Interface mutations in a minibinder against a coenzyme Q-binding START domain protein

A phenylalanine on a strand was the only aromatic residue at the site addressed on the target, a coenzyme Q-binding protein COQ10 START domain-containing protein from Pseudomonadota. The site combined that strand and its preceding loop with a largely nonpolar stretch of helix.

Target sequence: MEFEKEVLFPYPAQPIYELVLDIERYPEFLPWVAGATVLERFDDHLTAELVADLKGFRQAFQTVDRFAPHQIIEIRLLNGPFKFLEAVWTFTPKGEGTMVHFSIAFEFSSRLLSMTAGPLFLKAAQMMVDEFLQRARLTLGPVSHPPS

Starting binder, 93 residues: NEEEEEEILRELAQIMIEANEEVKDDEEGLEELNEAVNAGDDDIIKNLEELIRFLKRQIRRSRDRRKRRKYRELLRRAKKLLRRAREARRRQQ

Predicted starting complex, target first:
Amino acid sequence: MEFEKEVLFPYPAQPIYELVLDIERYPEFLPWVAGATVLERFDDHLTAELVADLKGFRQAFQTVDRFAPHQIIEIRLLNGPFKFLEAVWTFTPKGEGTMVHFSIAFEFSSRLLSMTAGPLFLKAAQMMVDEFLQRARLTLGPVSHPPS
Amino acid sequence: NEEEEEEILRELAQIMIEANEEVKDDEEGLEELNEAVNAGDDDIIKNLEELIRFLKRQIRRSRDRRKRRKYRELLRRAKKLLRRAREARRRQQ
Repeated sequence: MEFEKEVLFPYPAQPIYELVLDIERYPEFLPWVAGATVLERFDDHLTAELVADLKGFRQAFQTVDRFAPHQIIEIRLLNGPFKFLEAVWTFTPKGEGTMVHFSIAFEFSSRLLSMTAGPLFLKAAQMMVDEFLQRARLTLGPVSHPPS
Repeated sequence: NEEEEEEILRELAQIMIEANEEVKDDEEGLEELNEAVNAGDDDIIKNLEELIRFLKRQIRRSRDRRKRRKYRELLRRAKKLLRRAREARRRQQ
């Protein structure tokens, strides 16, 4: 299963990147995230455990997130009920805003999971960018070009 | 037969979805159902055996008559499905 989306955010790249990298706050605003814990932090990557709650189907998995500040976050599966899980966020300045691109590709390890949790995880992925845009509006303000 | 196996998988998924709706407010029940969903690394028979065990526990525990009736319906469907899955596996071997 694959999905990608690109949205112009009316904010500089830095605060948007920081919202996406602040993984332990995901349960505050992503309805499908029941838990999020950073396991280890390094200068250019981190490892995390996420618990997805897909209408009660709960799936725990671990990722490594590699990042270059304000530019890119690459997410790969370390452990979980997937054959593979890969996601990429990119943050490209465009005028006074930022073009945010999100892509994800995944396959669950079993056909039963693909038929139960699969469609719900895909739907969660489809909502991802819009939920972050909404979070950005609430936390960074309604002005078109922060921090001016 | 791949068509029959896919039909079995779709019905199993539907039973799991209906069971999930009944236990969504019960943390222990959700945990147990998720264990059944994740059982056996894509082994339908293992998933069904765990689901049947789960449904029997819910029937014993539930004090809600409507939920008990639903769990008994799901149990009947799961048992029928397990017989079909075992027969289908036997034919492939």

Binder helices 1 and 2 lay against target residues Lys55 to Arg58 and Arg111 to Met115, with further contacts from a loop and helix 3. All mutations were made in the binder, each on the best design so far, termed the incumbent. Both the structures and the changes in binding were computed, and neither was checked by experiment.

Mutant 1. Against the incumbent, tyrosine in place of Leu30 was predicted to lose on binding. The leucine, on helix 2, had rested against target Gly56. Tyrosine kept that contact, reached target Arg58 and formed hydrogen bonds to target Asp53 and Arg58. These added contacts did not explain the loss, and leucine was retained.

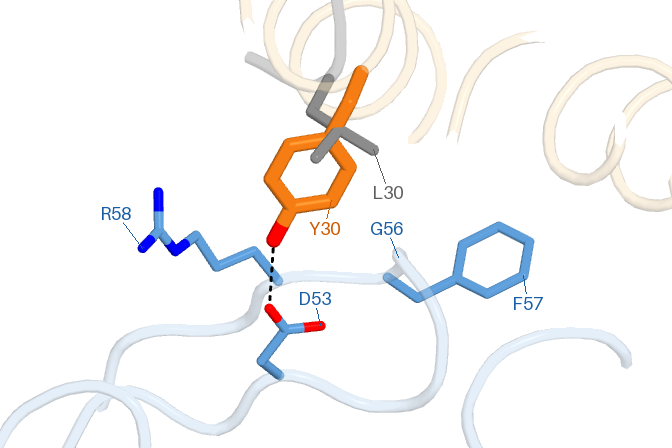
Tyrosine (orange) in place of binder Leu30 (gray), with target Asp53, Gly56, Phe57 and Arg58 (blue). Throughout, dashed lines are the polar contacts of just the one model drawn; the description keeps to bonds found in a majority of the models.

Mutant 2. The mutation was phenylalanine in place of Asp42, and the computed verdict was strongly destabilizing for binding. This loop aspartate had lain against target Ser110 and Arg111, holding the arginine through both a salt bridge and a hydrogen bond to its backbone. The mutant could not be placed reliably on the target, plausibly because a phenyl ring offers neither polar interaction.

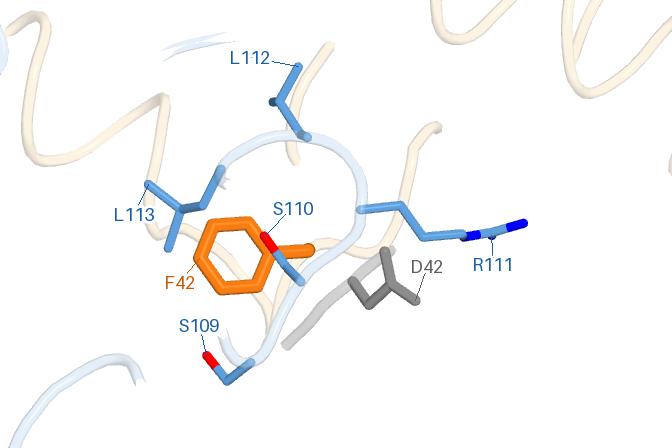
Phenylalanine in place of binder Asp42, laid onto the earlier design's pose beside target Ser110, Arg111 and Leu112.

Mutant 3. For glutamine in place of Asn34, predicted binding was lower. From helix 2, asparagine had hydrogen-bonded to the backbone of target Gly56 and Arg58 while touching target Phe57 and Arg58. Glutamine kept only the Arg58 interactions, and binder Asp42 lost touch with target Ser110. Backbone groups have little freedom to follow a partner, so the extra methylene probably spoiled the fit.

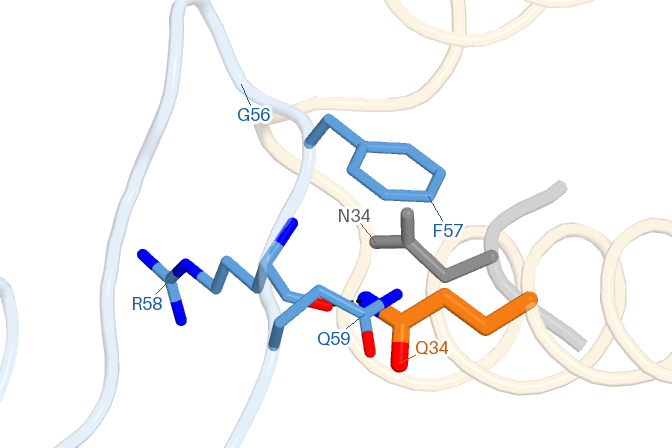
Glutamine in place of binder Asn34, with target Gly56, Phe57, Arg58 and Gln59.

Mutant 4. Leucine in place of Asp42 appeared to leave predicted affinity far lower. No dependable model of the complex emerged. Leucine resembles aspartate in shape but lacks the carboxylate, which suggested that the loop needed its polar hold on target Arg111 and that bulk alone had not caused the loss with phenylalanine.

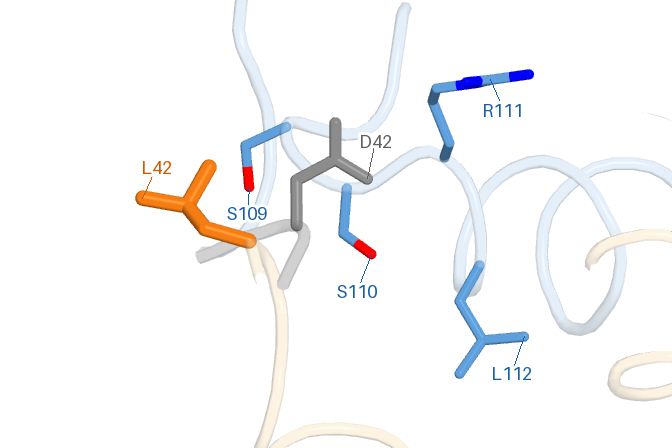
Leucine in place of binder Asp42, with target Ser109, Ser110, Arg111 and Leu112.

Mutant 5. Aspartate in place of Leu9 was expected to lose to the incumbent on binding. On helix 1, leucine had leaned on target Arg111 and Met115. Aspartate still touched the methionine and formed a salt bridge with the arginine, but binder Glu5 lost its own bridge to that residue. One ion pair thus replaced another, perhaps at the cost of setting a charge against nonpolar surface.

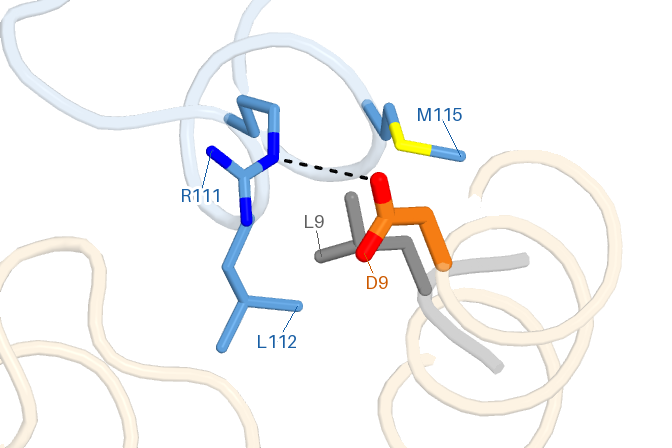
Aspartate in place of binder Leu9, with target Arg111, Leu112 and Met115.

Mutant 6. The mutation, tyrosine in place of Asn34, was modelled as destabilizing for binding. Tyrosine hydrogen-bonded to the backbone of target Gly56 and Phe57 but gave up target Arg58. Elsewhere, binder Ile17 met target Thr116, and binder Val37 exchanged target Phe57 for Leu112. The large ring apparently could not reproduce the fit of asparagine along the strand.

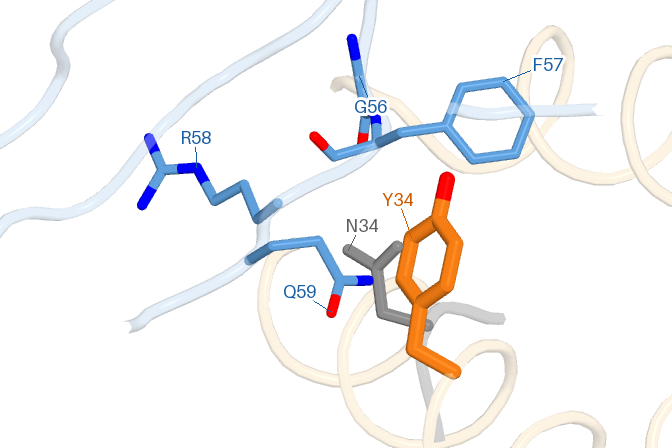
Tyrosine in place of binder Asn34, with target Gly56, Phe57, Arg58 and Gln59.

Mutant 7. For proline in place of Leu9, computed binding was about steady. Proline kept the contact with target Met115 but not Arg111, while binder Glu5 lost its salt bridge and binder Arg10 parted from target Met115. The tie was hard to explain from these losses, especially as proline tends to disturb helices. The incumbent stood.

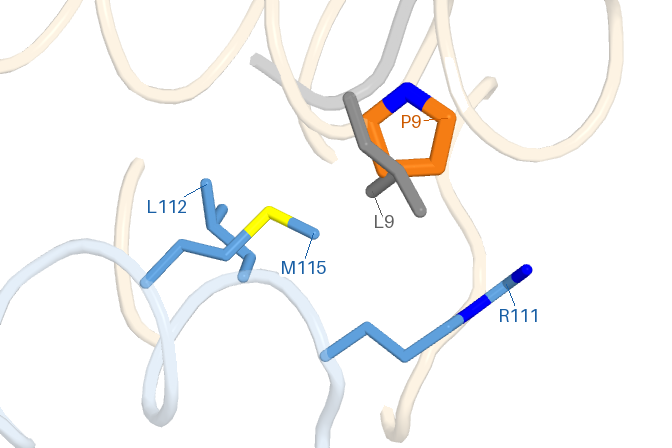
Proline in place of binder Leu9, with target Arg111, Leu112 and Met115.

Mutant 8. Isoleucine in place of Leu30, together with phenylalanine in place of Asn47, seemed to leave predicted affinity much lower. The leucine had touched target Gly56, and the asparagine, on helix 3, target Leu112. The mutant had no trustworthy placement. A beta-branched residue in helix 2 or crowding near target Leu112 could have been responsible, but the two effects were not separated.

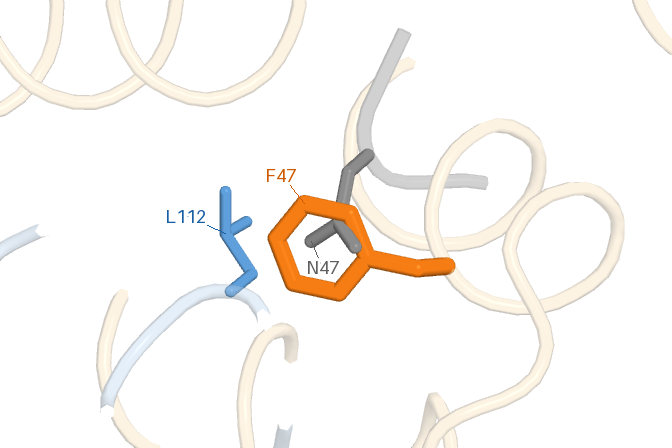
Phenylalanine in place of binder Asn47, with target Leu112.

Mutant 9. Against the incumbent, threonine in place of Ile44 was predicted to lose heavily on binding. This helix 3 isoleucine had only grazed target Arg111, yet the mutant could not be positioned with confidence. Direct contacts did not account for so large an effect. The isoleucine may have supported the binder's fold or the nearby loop carrying Asp42.

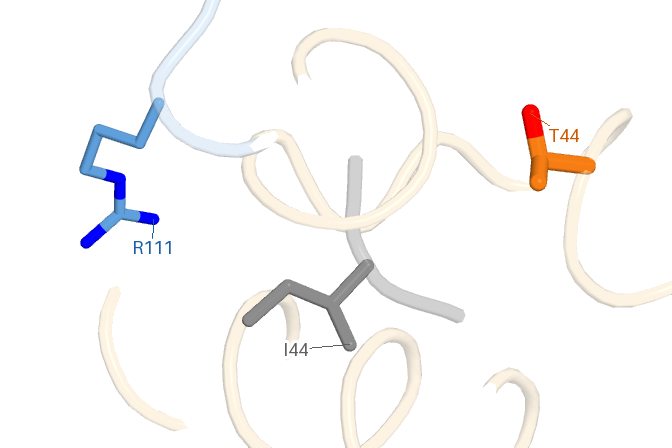
Threonine in place of binder Ile44, laid onto the earlier design's pose beside target Arg111.

Mutant 10. The mutation was tryptophan in place of Leu9, and the computed verdict was roughly neutral for binding. The indole added target Leu112 to the existing Arg111 and Met115 contacts, and binder Ile17 reached target Thr116. However, binder Glu5 lost its salt bridge, binder Asn34 its bond to target Gly56, and binder Val37 its contact with target Phe57. Gains and losses may have cancelled, and the mutation was not kept.

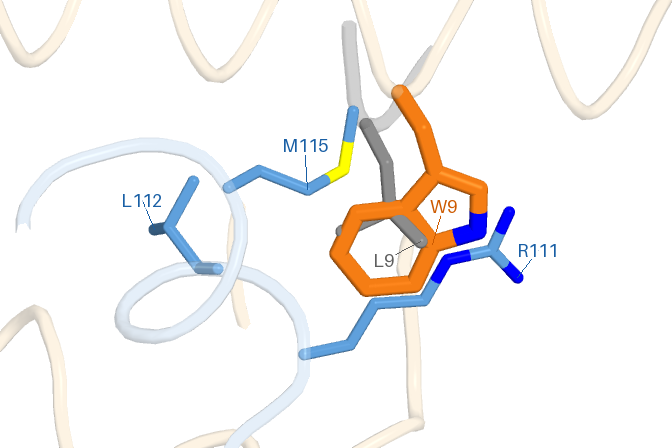
Tryptophan in place of binder Leu9, with target Arg111, Leu112 and Met115.

Mutant 11. For phenylalanine in place of Leu9 with isoleucine in place of Glu27, predicted binding was lower. Phenylalanine added contact with target Leu112. On helix 2, the glutamate's salt bridge to target Arg58 gave way to isoleucine contacts with target Glu49 and Val51. The binder shifted: its Met16 gained target Leu113 and Thr116, its Asn20 switched backbone partners from target Lys55 to Arg58, and its Glu5 and Ala13 lost their contacts. The missing ion pair at position 27 was a plausible cause, although neither mutation was tested alone.

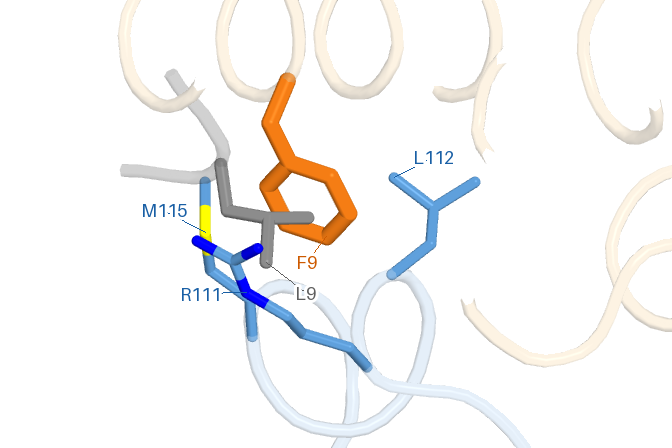
Phenylalanine in place of binder Leu9, with target Arg111, Leu112 and Met115.

Mutant 12. Leucine in place of Lys24 appeared to leave predicted affinity higher. The loop lysine had made no lasting contact, and leucine only brushed target Lys55 and Gly56, so packing explained little. Removing a positive charge near target Lys55 may have eased repulsion. This mutant became the incumbent.

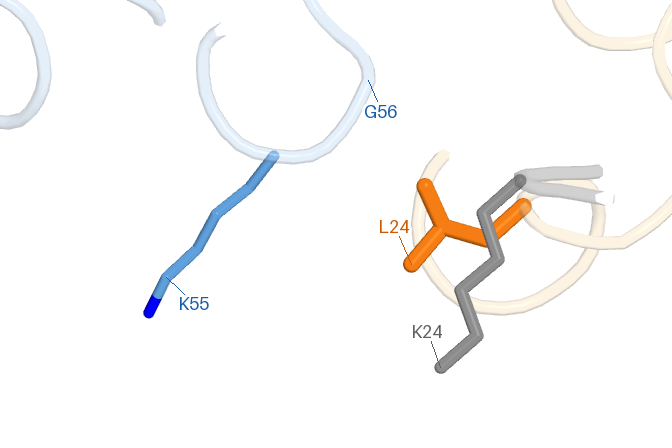
Leucine in place of binder Lys24, with target Lys55 and Gly56.

Mutant 13. Against the new incumbent, leucine in place of Val37 was predicted to win on binding. Valine, on helix 2, had touched target Phe57 and Leu113. Leucine kept both and extended to target Leu112 and Thr116. Its greater reach probably filled the nonpolar space between the target's strand and helix more completely. The mutation was carried forward alongside binder Leu24.

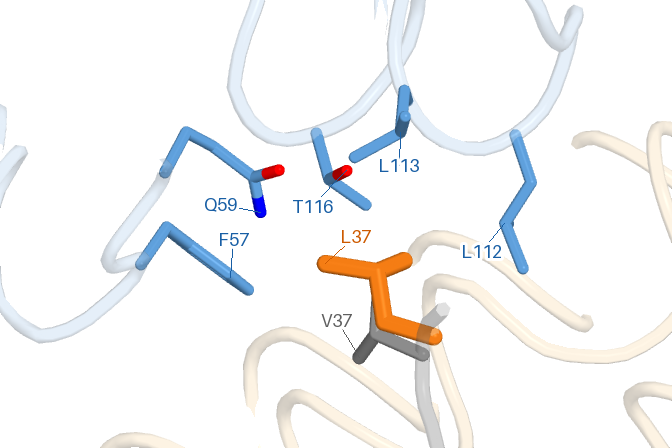
Leucine in place of binder Val37, with target Phe57, Leu112, Leu113 and Thr116.

Mutant 14. The mutation, serine in place of Asn20, was modelled as about neutral for binding. The helix 1 asparagine had hydrogen-bonded to the backbone of target Lys55 and lain against Gly56 and Phe57. Serine retained only target Phe57, which binder Met16 now also touched. Either the hydrogen bond contributed little or the new packing offset its loss. Asparagine was retained.

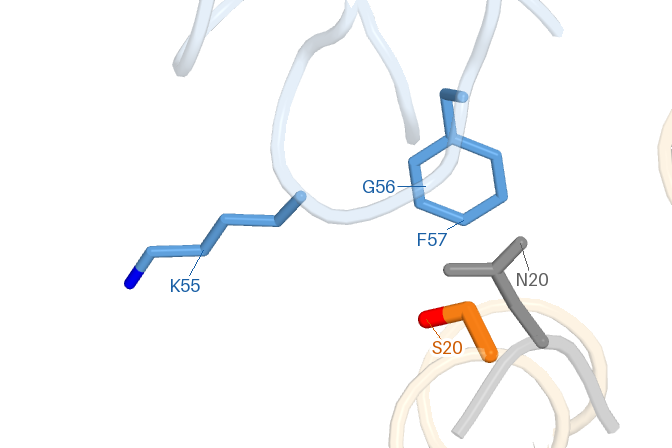
Serine in place of binder Asn20, with target Lys55, Gly56 and Phe57.

Mutant 15. For phenylalanine in place of Leu30 with serine in place of Asp42, computed binding was far lower. Phenylalanine touched target Arg58 as well as Gly56, but serine kept none of the aspartate's hold on target Ser110 and Arg111. The salt bridges from binder Glu5 and Glu27 also disappeared. The result agreed with the earlier losses at position 42, although the ring at position 30 may have contributed.

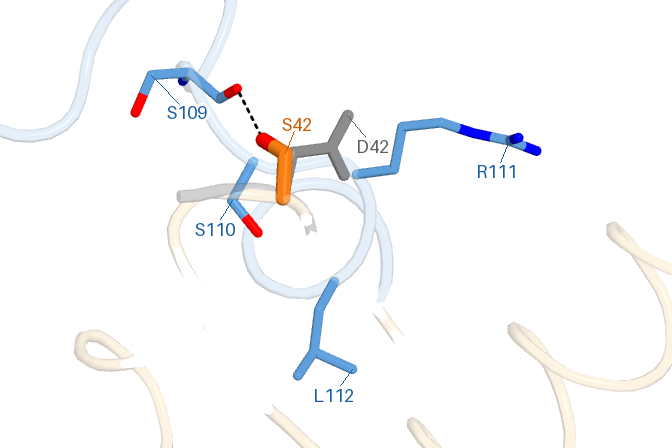
Serine in place of binder Asp42, with target Ser109, Ser110, Arg111 and Leu112.

Mutant 16. Glycine in place of Asn34 seemed to leave predicted affinity lower. Without a side chain, the position lost its hydrogen bonds and packing along target Gly56 to Arg58, and glycine may also have loosened helix 2. Longer, bulkier and smaller residues had now all fared worse, implying that asparagine matched this stretch of backbone in both reach and chemistry.

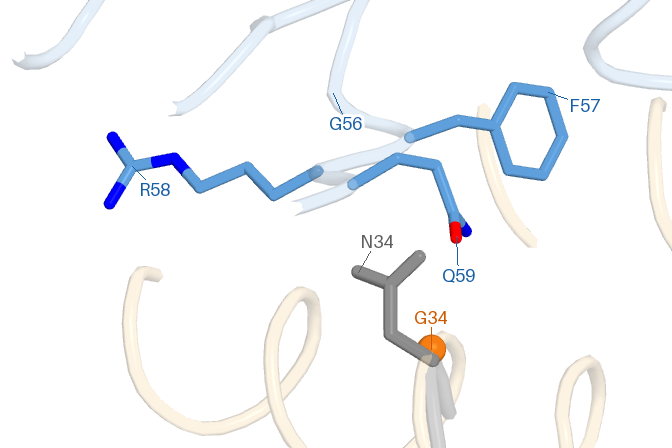
Glycine in place of binder Asn34, with target Gly56, Phe57, Arg58 and Gln59.

Mutant 17. Methionine in place of both Leu9 and Leu12 was expected roughly to tie with the incumbent on binding. The helix 1 methionines reproduced the incumbent's contacts, position 9 with target Arg111, Leu112 and Met115 and position 12 with target Leu112. Binder Leu30 additionally reached target Arg58. Nonpolar side chains of similar size seemed interchangeable here, and the leucines stayed.

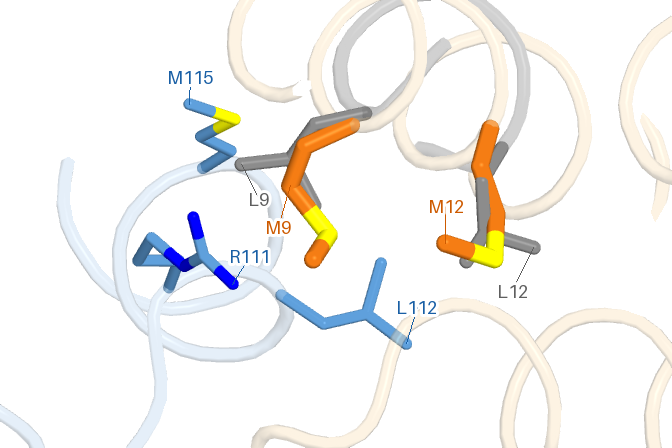
Methionine in place of binder Leu9 and Leu12, with target Arg111, Leu112 and Met115.

Mutant 18. The mutations were phenylalanine in place of Met16 and lysine in place of Asn20, and the computed verdict was stabilizing for binding. On helix 1, phenylalanine rested on target Leu112 as methionine had. Lysine preserved the hydrogen bond to the backbone of target Lys55 and the contacts with Gly56 and Phe57, and also lay against Lys55 itself. Binder Leu30 gained target Arg58, and binder Asn38 formed a hydrogen bond to target Gln59. A closer overall fit was the likely reason, but neither mutation could be credited alone. Both were kept.

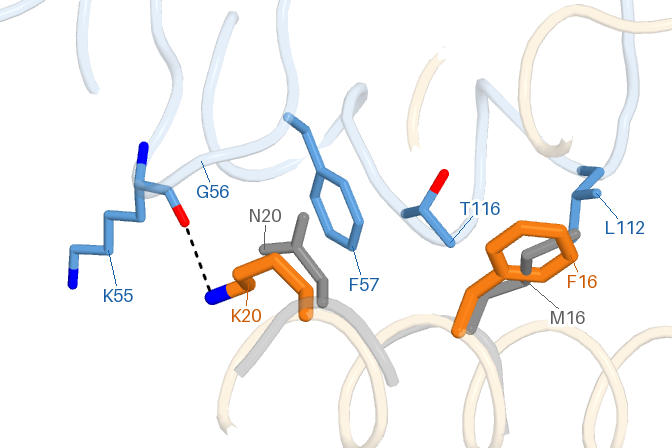
Phenylalanine in place of binder Met16 and lysine in place of binder Asn20, with target Lys55, Gly56, Phe57, Leu112 and Thr116.

The best design was mutant 18, which carried Phe16, Lys20, Leu24 and Leu37. Its interface was modelled with confidence, and its predicted binding was far better than that of the starting design.

Final binder: NEEEEEEILRELAQIFIEAKEEVLDDEEGLEELNEALNAGDDDIIKNLEELIRFLKRQIRRSRDRRKRRKYRELLRRAKKLLRRAREARRRQQ

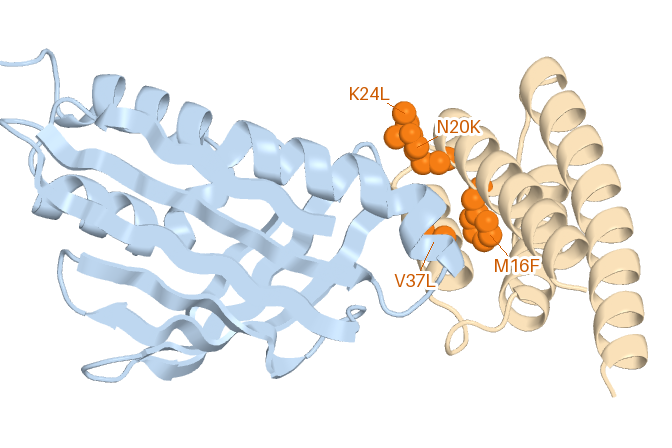
The final complex, with the target in pale blue, the binder in pale orange and side chains that differ from the start as orange spheres.

Overall, the predictions favored a binder with two polar anchors around a nonpolar center. The anchors were binder Asp42, paired with the side chain and backbone of target Arg111, and binder Asn34, bonded to the backbone of target Gly56 and Arg58. Between them, leucine was preferred to valine at position 37, spanning target Phe57 and the helix, while binder Leu12 and Phe16 covered target Leu112. The predictions also favored Phe16 and Lys20 as a pair, and leucine over lysine at position 24. Position 9 tolerated varied nonpolar residues without gain. The changes to avoid, on these predictions, were replacement of either anchor, aspartate at position 9, tyrosine at position 30, threonine at position 44 and, less certainly, removal of the salt bridge between binder Glu27 and target Arg58.